Designing a minibinder against a type VI secretion protein

A tyrosine on one of the target's helices marked the middle of this site, with hydrophobic side chains, acidic residues and proline-bearing loops around it. The target was a type VI secretion protein from the Erythrobacter/Porphyrobacter group, possibly a single domain of it, and the binder had 64 residues. All structures and outcomes here came from modelling, and none was checked by experiment.

Target: MPADALTRTMIDAAGLDHPAIFGKLPGHGDFISRGLSGDLRSVIDHWLSDWLAAARADRAETFESDYEVAAPWLFEGANVTAVLLPSMDAVGRRFPLLVLTAPDRMTQSVYDAMVEALLEGTSADDLRGALAALAASAPQSGRKPRWFLPDGAEQLLPMPDSVGSWPSVEGCFV

Starting binder: SEEKIKEILEIIEEIKKYKDKNALNKMLYNAVLFLLPKIFGESALESTLKFVKKVLKKVKEENQ

Predicted complex (target, then binder):
């Protein structure tokens, strides 16, 4: 059931009040969440926590250094544009930052806003404002939902349901 | 544009000198590295140059 909720969100934008944000930012001392229903927030939290735990188990001795160089995952769907960026809180505790926004936003523009937030220590509310202010691009209707890396490697939408359904952590460690 | 690519690469090497100071600097350096494929597509050069200059200023200021 939680996997079905995330699937509906990534395909249909269900449960989102765009722009939605979840994870950690250097400008905050704890988890942040914006634009998400409580049920969806819980699903996303479990998905990212499981993803991180799997990465940590897979790379027990090197996780911290590997995570610091991990690639962002980018998502393009008919109803959602998203970016999953390696991040941390104000005291350096690692956890990714997820942004889910309108499909007429370019992933590059979303990524740039998120990295700017890391750079400047931007608050979650200010990041949300910056994301809402992004210029709309031409709609890409009919595009199949997919995750991809900045170098162009692609993964069709893996629906989060268990460890094996998340985007490959190995593609994120370069 | 060849001169801009060279400038971007030089700035990245300067940023690299600060990457191990703390985790945020390392993550910022990593974000800069993920821009590299874009510098061979001319449309992103100006925005990339602006971004790497901003990162360099930030990591240098934190060493003051």
């Amino acid at each position: 059931m939680p996997a079905d909720a995330l699937t509906r969100t990534m395909i249909d934008a269900a449960g989102l009040d765009h722009p939605a944000i979840f994870g950690k930012l250097p400008g905050h001392g704890d988890f942040i969440s914006r634009g998400l229903s409580g049920d969806l927030r819980s699903v996303i939290d479990h998905w990212l926590s499981d993803w991180l735990a799997a990465a940590r188990a897979d790379r027990a001795e090197t996780f911290e250094s590997d995570y610091e160089v991990a690639a962002p995952w980018l998502f393009e769907g008919a109803n959602v544009t998203a970016v999953l960026l390696p991040s941390m809180d104000a005291v350096g505790r690692r956890f990714p930052l997820l942004v889910l926004t309108a499909p007429d936003r370019m992933t590059q523009s979303v990524y740039d806003a998120m990295v700017e937030a890391l750079l400047e220590g931007t608050s979650a509310d200010d990041l949300r404002g910056a994301l809402a202010a992004l210029a709309a691009s031409a709609p890409q209707s009919g595009r199949k939902p997919r995750w991809f890396l900045p170098d162009g490697a692609e993964q069709l939408l893996p629906m989060p349901d268990s460890v094996g359904s998340w985007p490959s952590v190995e593609g994120c460690f370069v | 544009s060849e001169e801009k690519i060279k400038e971007i690469l030089e700035i990245i090497e300067e940023i690299k000198k600060y990457k191990d100071k703390n985790a945020l600097n390392k993550m910022l350096y990593n974000a800069v590295l993920f821009l590299l494929p874009k510098i061979f597509g001319e449309s992103a050069l100006e925005s990339t140059l602006k971004f790497v200059k901003k990162v360099l200023k930030k990591v240098k200021e934190e060493n003051q």

That tyrosine, Y111, hydrogen-bonded to the backbone of the binder's A31. Binder helix 2 ran from the target's E68 and M88 to its P150 and Q108, while helix 3 lay against the target's V115, E116 and L119. Each mutant was built on the baseline, the best design up to that point, and compared with it. Every replacement was in the binder.

Mutant 1. A23T and M27P changed helix 2, where A23 had touched the target's E68 and M88, and M27 had rested against its Y67, E68, S87 and M88. The pair was predicted to impair binding severely and was dropped. No reliable bound structure emerged. A proline within the helix probably distorted it, although the two replacements were not tested separately.

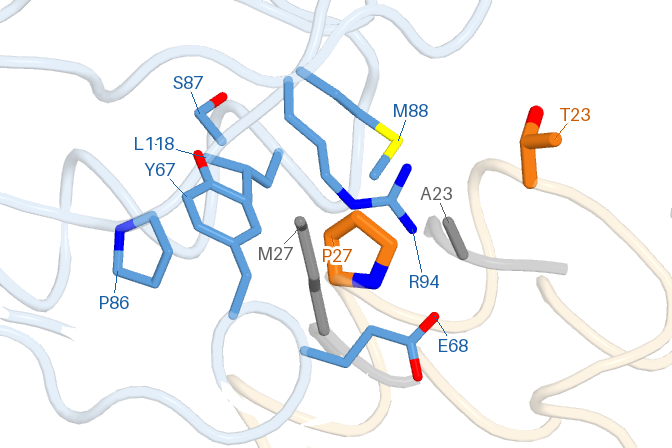
M27P and A23T near the target's Y67, E68, S87 and M88, with old side chains gray, new ones orange and target residues blue. Each close-up shows one of several predicted models, with close polar atoms joined by dashes; the text goes by what most predictions agree on, which may be fewer bonds.

Mutant 2. L28R and F34L replaced two hydrophobic residues of helix 2. L28 had touched the target's L119, and F34 its A70, A71, P72, P150 and V174. This was a poorer predicted binder, so the baseline stayed. Its placement was uncertain; either a charge beside L119 or the loss of the aromatic ring could have been responsible.

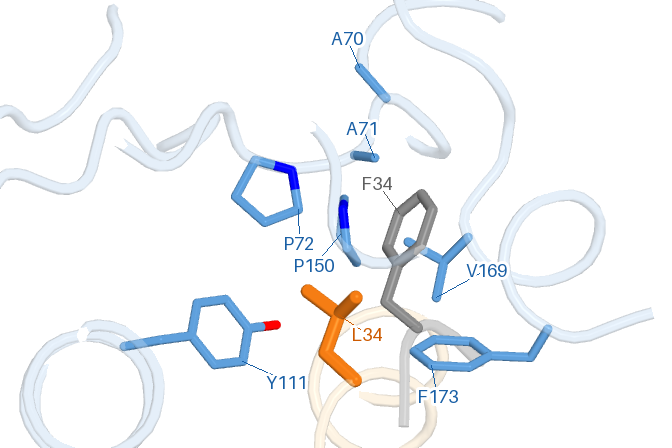
F34L with the target's A70, A71, P72 and P150.

Mutant 3. K26Y and A31W put aromatic rings into helix 2. K26 had contacted the target's E68, while A31 had bonded to Y111 and touched V115. Together they were predicted to impair binding, and neither was kept. Without a dependable complex, crowding by tryptophan and loss of the positive charge near E68 both remained possible causes.

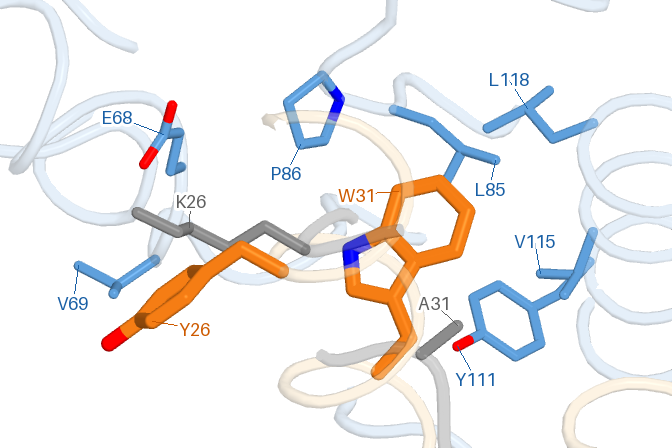
A31W and K26Y among the target's E68, V69, Y111 and V115.

Mutant 4. A23H accompanied N30F, also in helix 2. A23 had lain against the target's E68 and M88, and N30 had hydrogen-bonded to the backbone of its V69 and A70. The result was a poorer predicted binder and was set aside. The model could not place it with confidence. Phenylalanine cannot make asparagine's side-chain hydrogen bonds, but the histidine may also have contributed.

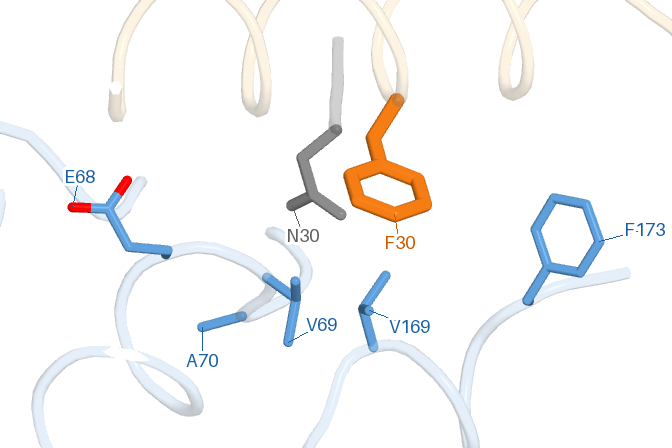
N30F beside the target's E68, V69 and A70.

Mutant 5. A23P alone replaced the alanine next to the target's E68 and M88. It was predicted to improve binding and became the baseline. Proline kept those partners and also reached the target's R94. Near the start of a helix, proline's missing backbone NH matters little, so its ring probably added contact surface at small cost.

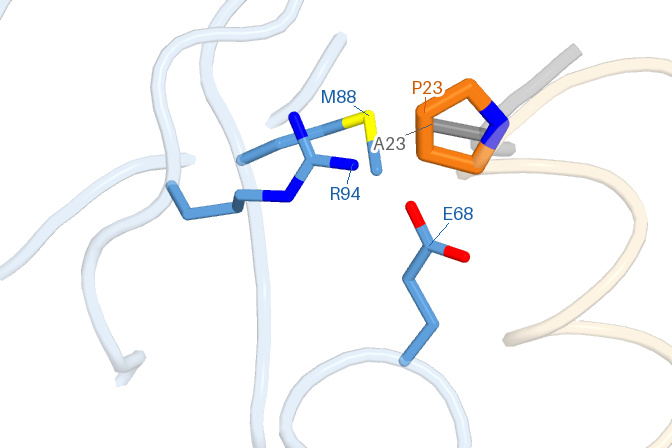
A23P with the target's E68, M88 and R94.

Mutant 6. F34Y added a hydroxyl to the ring that now touched the target's A71, P72, Y111 and P150. Predicted binding was essentially unchanged, and F34 stayed. Tyrosine retained the loop contacts but not Y111, which suggested that either ring suited the prolines and the hydroxyl offered nothing extra.

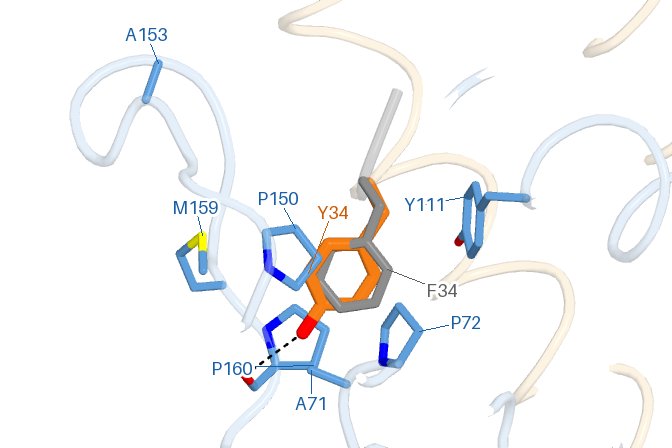
F34Y among the target's A71, P72, Y111 and P150.

Mutant 7. M27G removed the side chain lying against the target's Y67, E68, S87 and M88. A much poorer predicted binder resulted, with no trustworthy bound arrangement, and M27 was retained. Glycine probably left this patch uncovered and loosened helix 2.

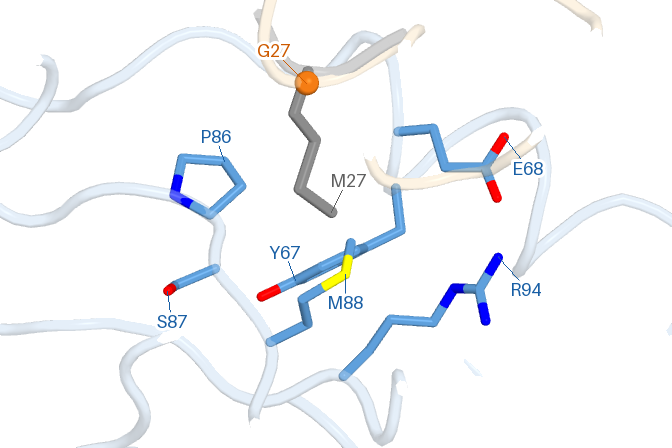
M27G laid onto the earlier design's pose, near the target's Y67, E68, S87 and M88.

Mutant 8. K38M replaced a helix 2 lysine that had touched the target's Q108 and formed a salt bridge with its D112. The replacement was predicted to improve binding and was carried forward. Methionine contacted Q108, Y111 and P150. The binder's L35, P37 and F51 gained contacts with Y111, P150 and E116 respectively, while P23, K26 and F34 lost theirs with E68, V69 and Y111. Nonpolar packing here was apparently worth more than the salt bridge.

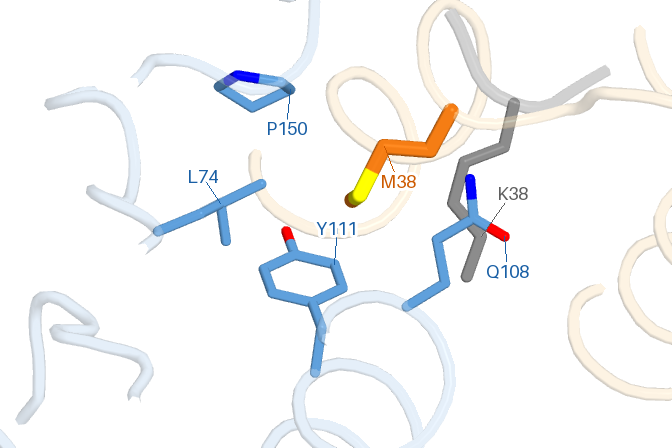
K38M with the target's L74, Q108, Y111 and P150, the old binder laid onto the new pose.

Mutant 9. F51I changed a helix 3 residue that had rested on the target's V115 and E116. This was a far better predicted binder and became the baseline. Isoleucine touched D112 and E116, and the binder's S47 gained a hydrogen bond to D112. The binder's M27 also exchanged Y67, E68 and P86 for L118. The smaller side chain may have let the whole binder settle more favorably against the target helix.

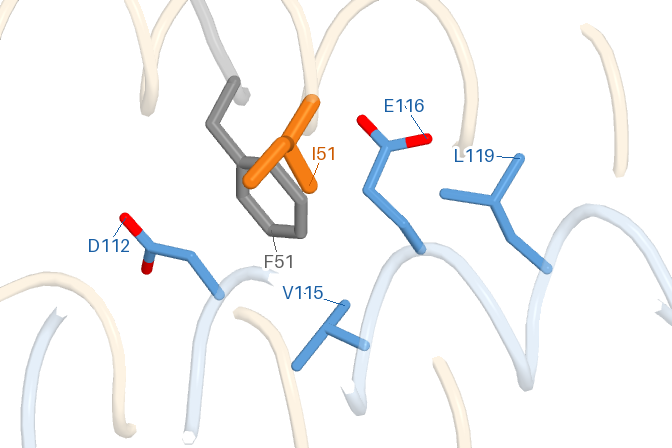
F51I facing the target's D112, V115, E116 and L119.

Mutant 10. A31I was combined with I51N. A31 had met the target's Y111 and V115, and I51 its D112 and E116. The combination was predicted to impair binding greatly and was discarded. I31 kept the backbone hydrogen bond and leaned on Y111 and V115, but N51 only grazed the target. The binder's P23, L24 and M27 lost contact with M88, P26 and L118 respectively. Bulk at 31, polarity at 51, or both may have unseated the binder.

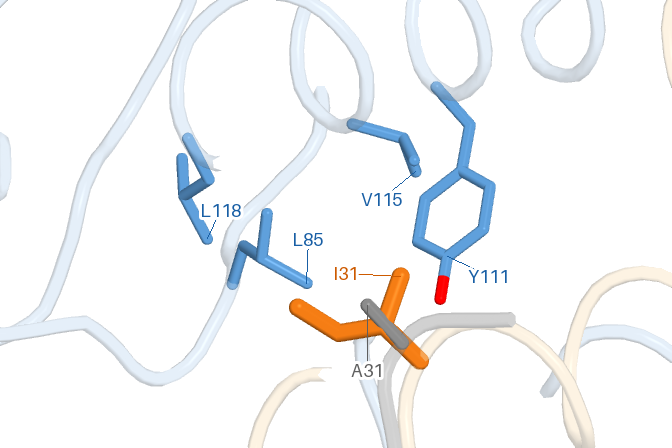
A31I beside the target's L85, Y111, V115 and L118.

Mutant 11. M27I put a branched side chain where methionine had touched the target's S87, M88 and L118. It made little difference to predicted binding, so the baseline stood. Isoleucine contacted Y67, E68, S87 and M88; the binder's P23 regained R94, and F34 lost A70. One hydrophobic residue seemed able to stand in for the other.

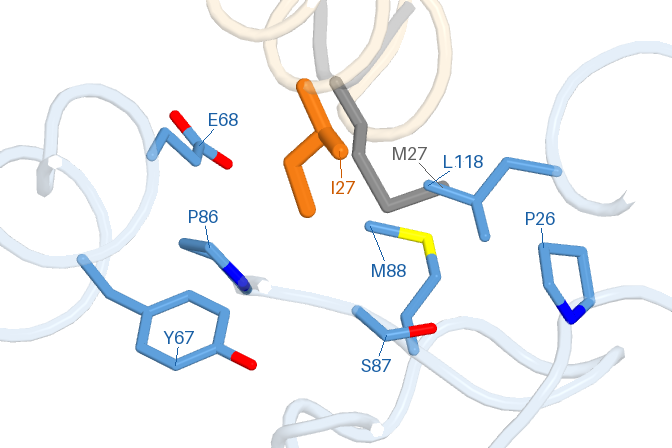
M27I among the target's Y67, E68, S87, M88 and L118.

Mutant 12. K50E reversed a charge on helix 3, where lysine had made no consistent target contact. The mutant was about as good a predicted binder as the baseline and was not adopted. Glutamate found no steady partner either, which probably explained the indifference.

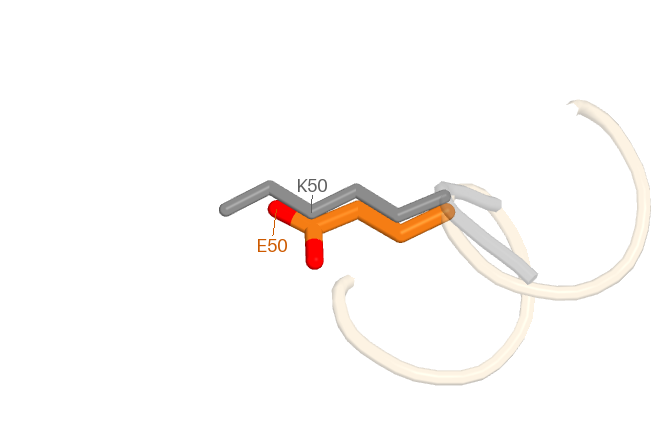
K50E, with no target residue close enough to draw.

Mutant 13. E62D shortened an acidic residue in the binder's terminal loop, which had no lasting contact with the target. Predicted binding hardly moved, and E62 remained. Aspartate kept the same charge and likewise stayed clear of the interface.

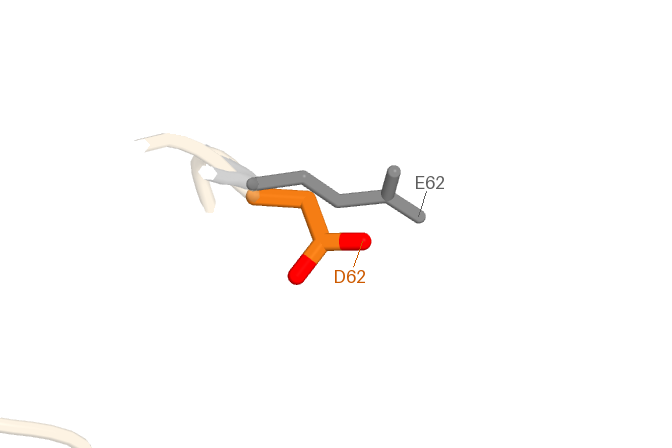
E62D, with no target residue in drawing range.

Mutant 14. A44P altered a helix 3 alanine that had just brushed the target's Q108. It was predicted to impair binding and was dropped. Proline actually sat more firmly against Q108, so the contacts did not explain the result. Its rigid backbone may have disturbed the helix.

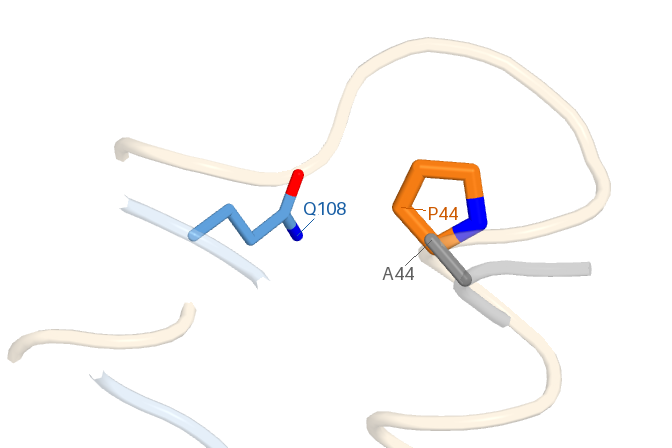
A44P next to the target's Q108.

Mutant 15. M27K introduced a charge where methionine had met the target's S87, M88 and L118. The outcome was a far poorer predicted binder, and the baseline held. Lysine touched M88 and L118 and hydrogen-bonded to the backbone of P86, while the binder's N30 lost its bond to A70. The new bond probably could not repay the cost of burying a charge among nonpolar groups.

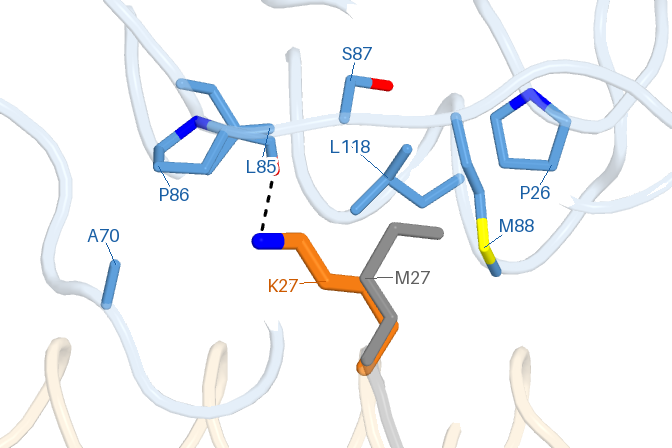
M27K with the target's A70, P86, M88 and L118.

Mutant 16. M27I was paired with L35M in helix 2. M27 had contacted the target's S87, M88 and L118, and L35 its Y111. The pair was predicted to improve binding and became the baseline. I27 touched S87 and M88, M35 stayed on Y111, and the binder's P23 and N30 picked up R94 and E68 respectively. Since M27I alone had been neutral, the gain pointed to L35M, by itself or together with I27. Flexible methionine may have fitted the tyrosine ring better, though the contacts did not establish this.

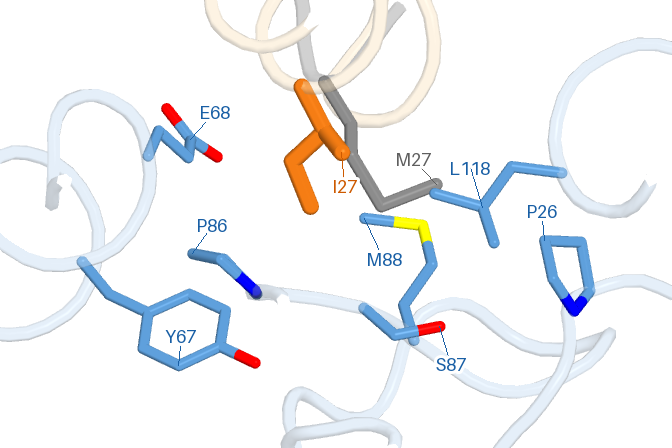
M27I near the target's S87, M88 and L118.

Mutant 17. K26R replaced the helix 2 lysine that had formed a salt bridge with the target's E68. Predicted binding stayed about level, and lysine was kept. Arginine made the same bridge, so either positive side chain appeared adequate.

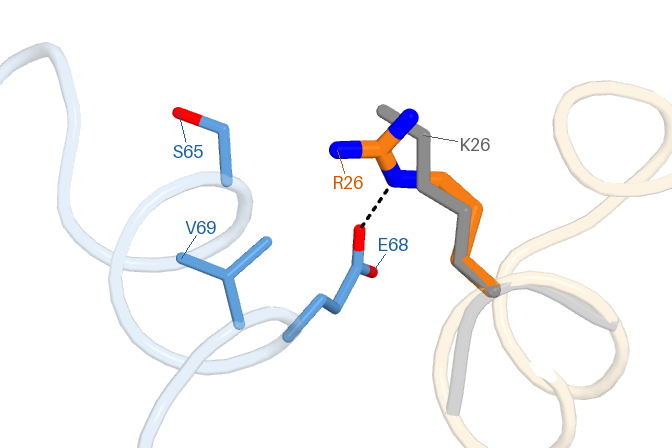
K26R beside the target's S65, E68 and V69.

The best design was mutant 16, carrying A23P, M27I, L35M, K38M and F51I. It was a far better predicted binder than the starting design, and its interface was modelled with confidence.

Final binder: SEEKIKEILEIIEEIKKYKDKNPLNKILYNAVLFMLPMIFGESALESTLKIVKKVLKKVKEENQ

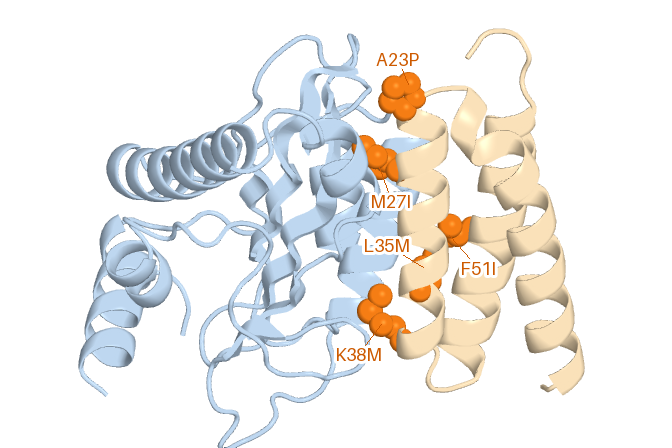
The final complex, with the target pale blue, the binder pale orange and side chains that differ from the start as orange spheres.

The predictions favored a largely hydrophobic face on binder helix 2: proline at 23 against the target's M88 and R94, methionine or isoleucine at 27 against S87 and M88, an aromatic ring at 34 against P72 and P150, and methionines at 35 and 38 around Y111. On helix 3, they strongly preferred isoleucine to phenylalanine at 51. The binder's L28, N30 and A31 were altered only in unfavorable pairs, so the case for keeping leucine near L119, a hydrogen-bond donor near A70 and a small residue near Y111 was less certain.

Polar binder residues met the target's acids in the final model: lysine at 26, or equally arginine, paired with E68, S47 with D112, and K54 with E116 and E120. K50 also reached E116 there, although reversing its charge had earlier made little difference. The predictions argued against glycine or lysine at 27 and proline at 44, and more tentatively against proline at 27, bulk at 31 and a polar side chain at 51.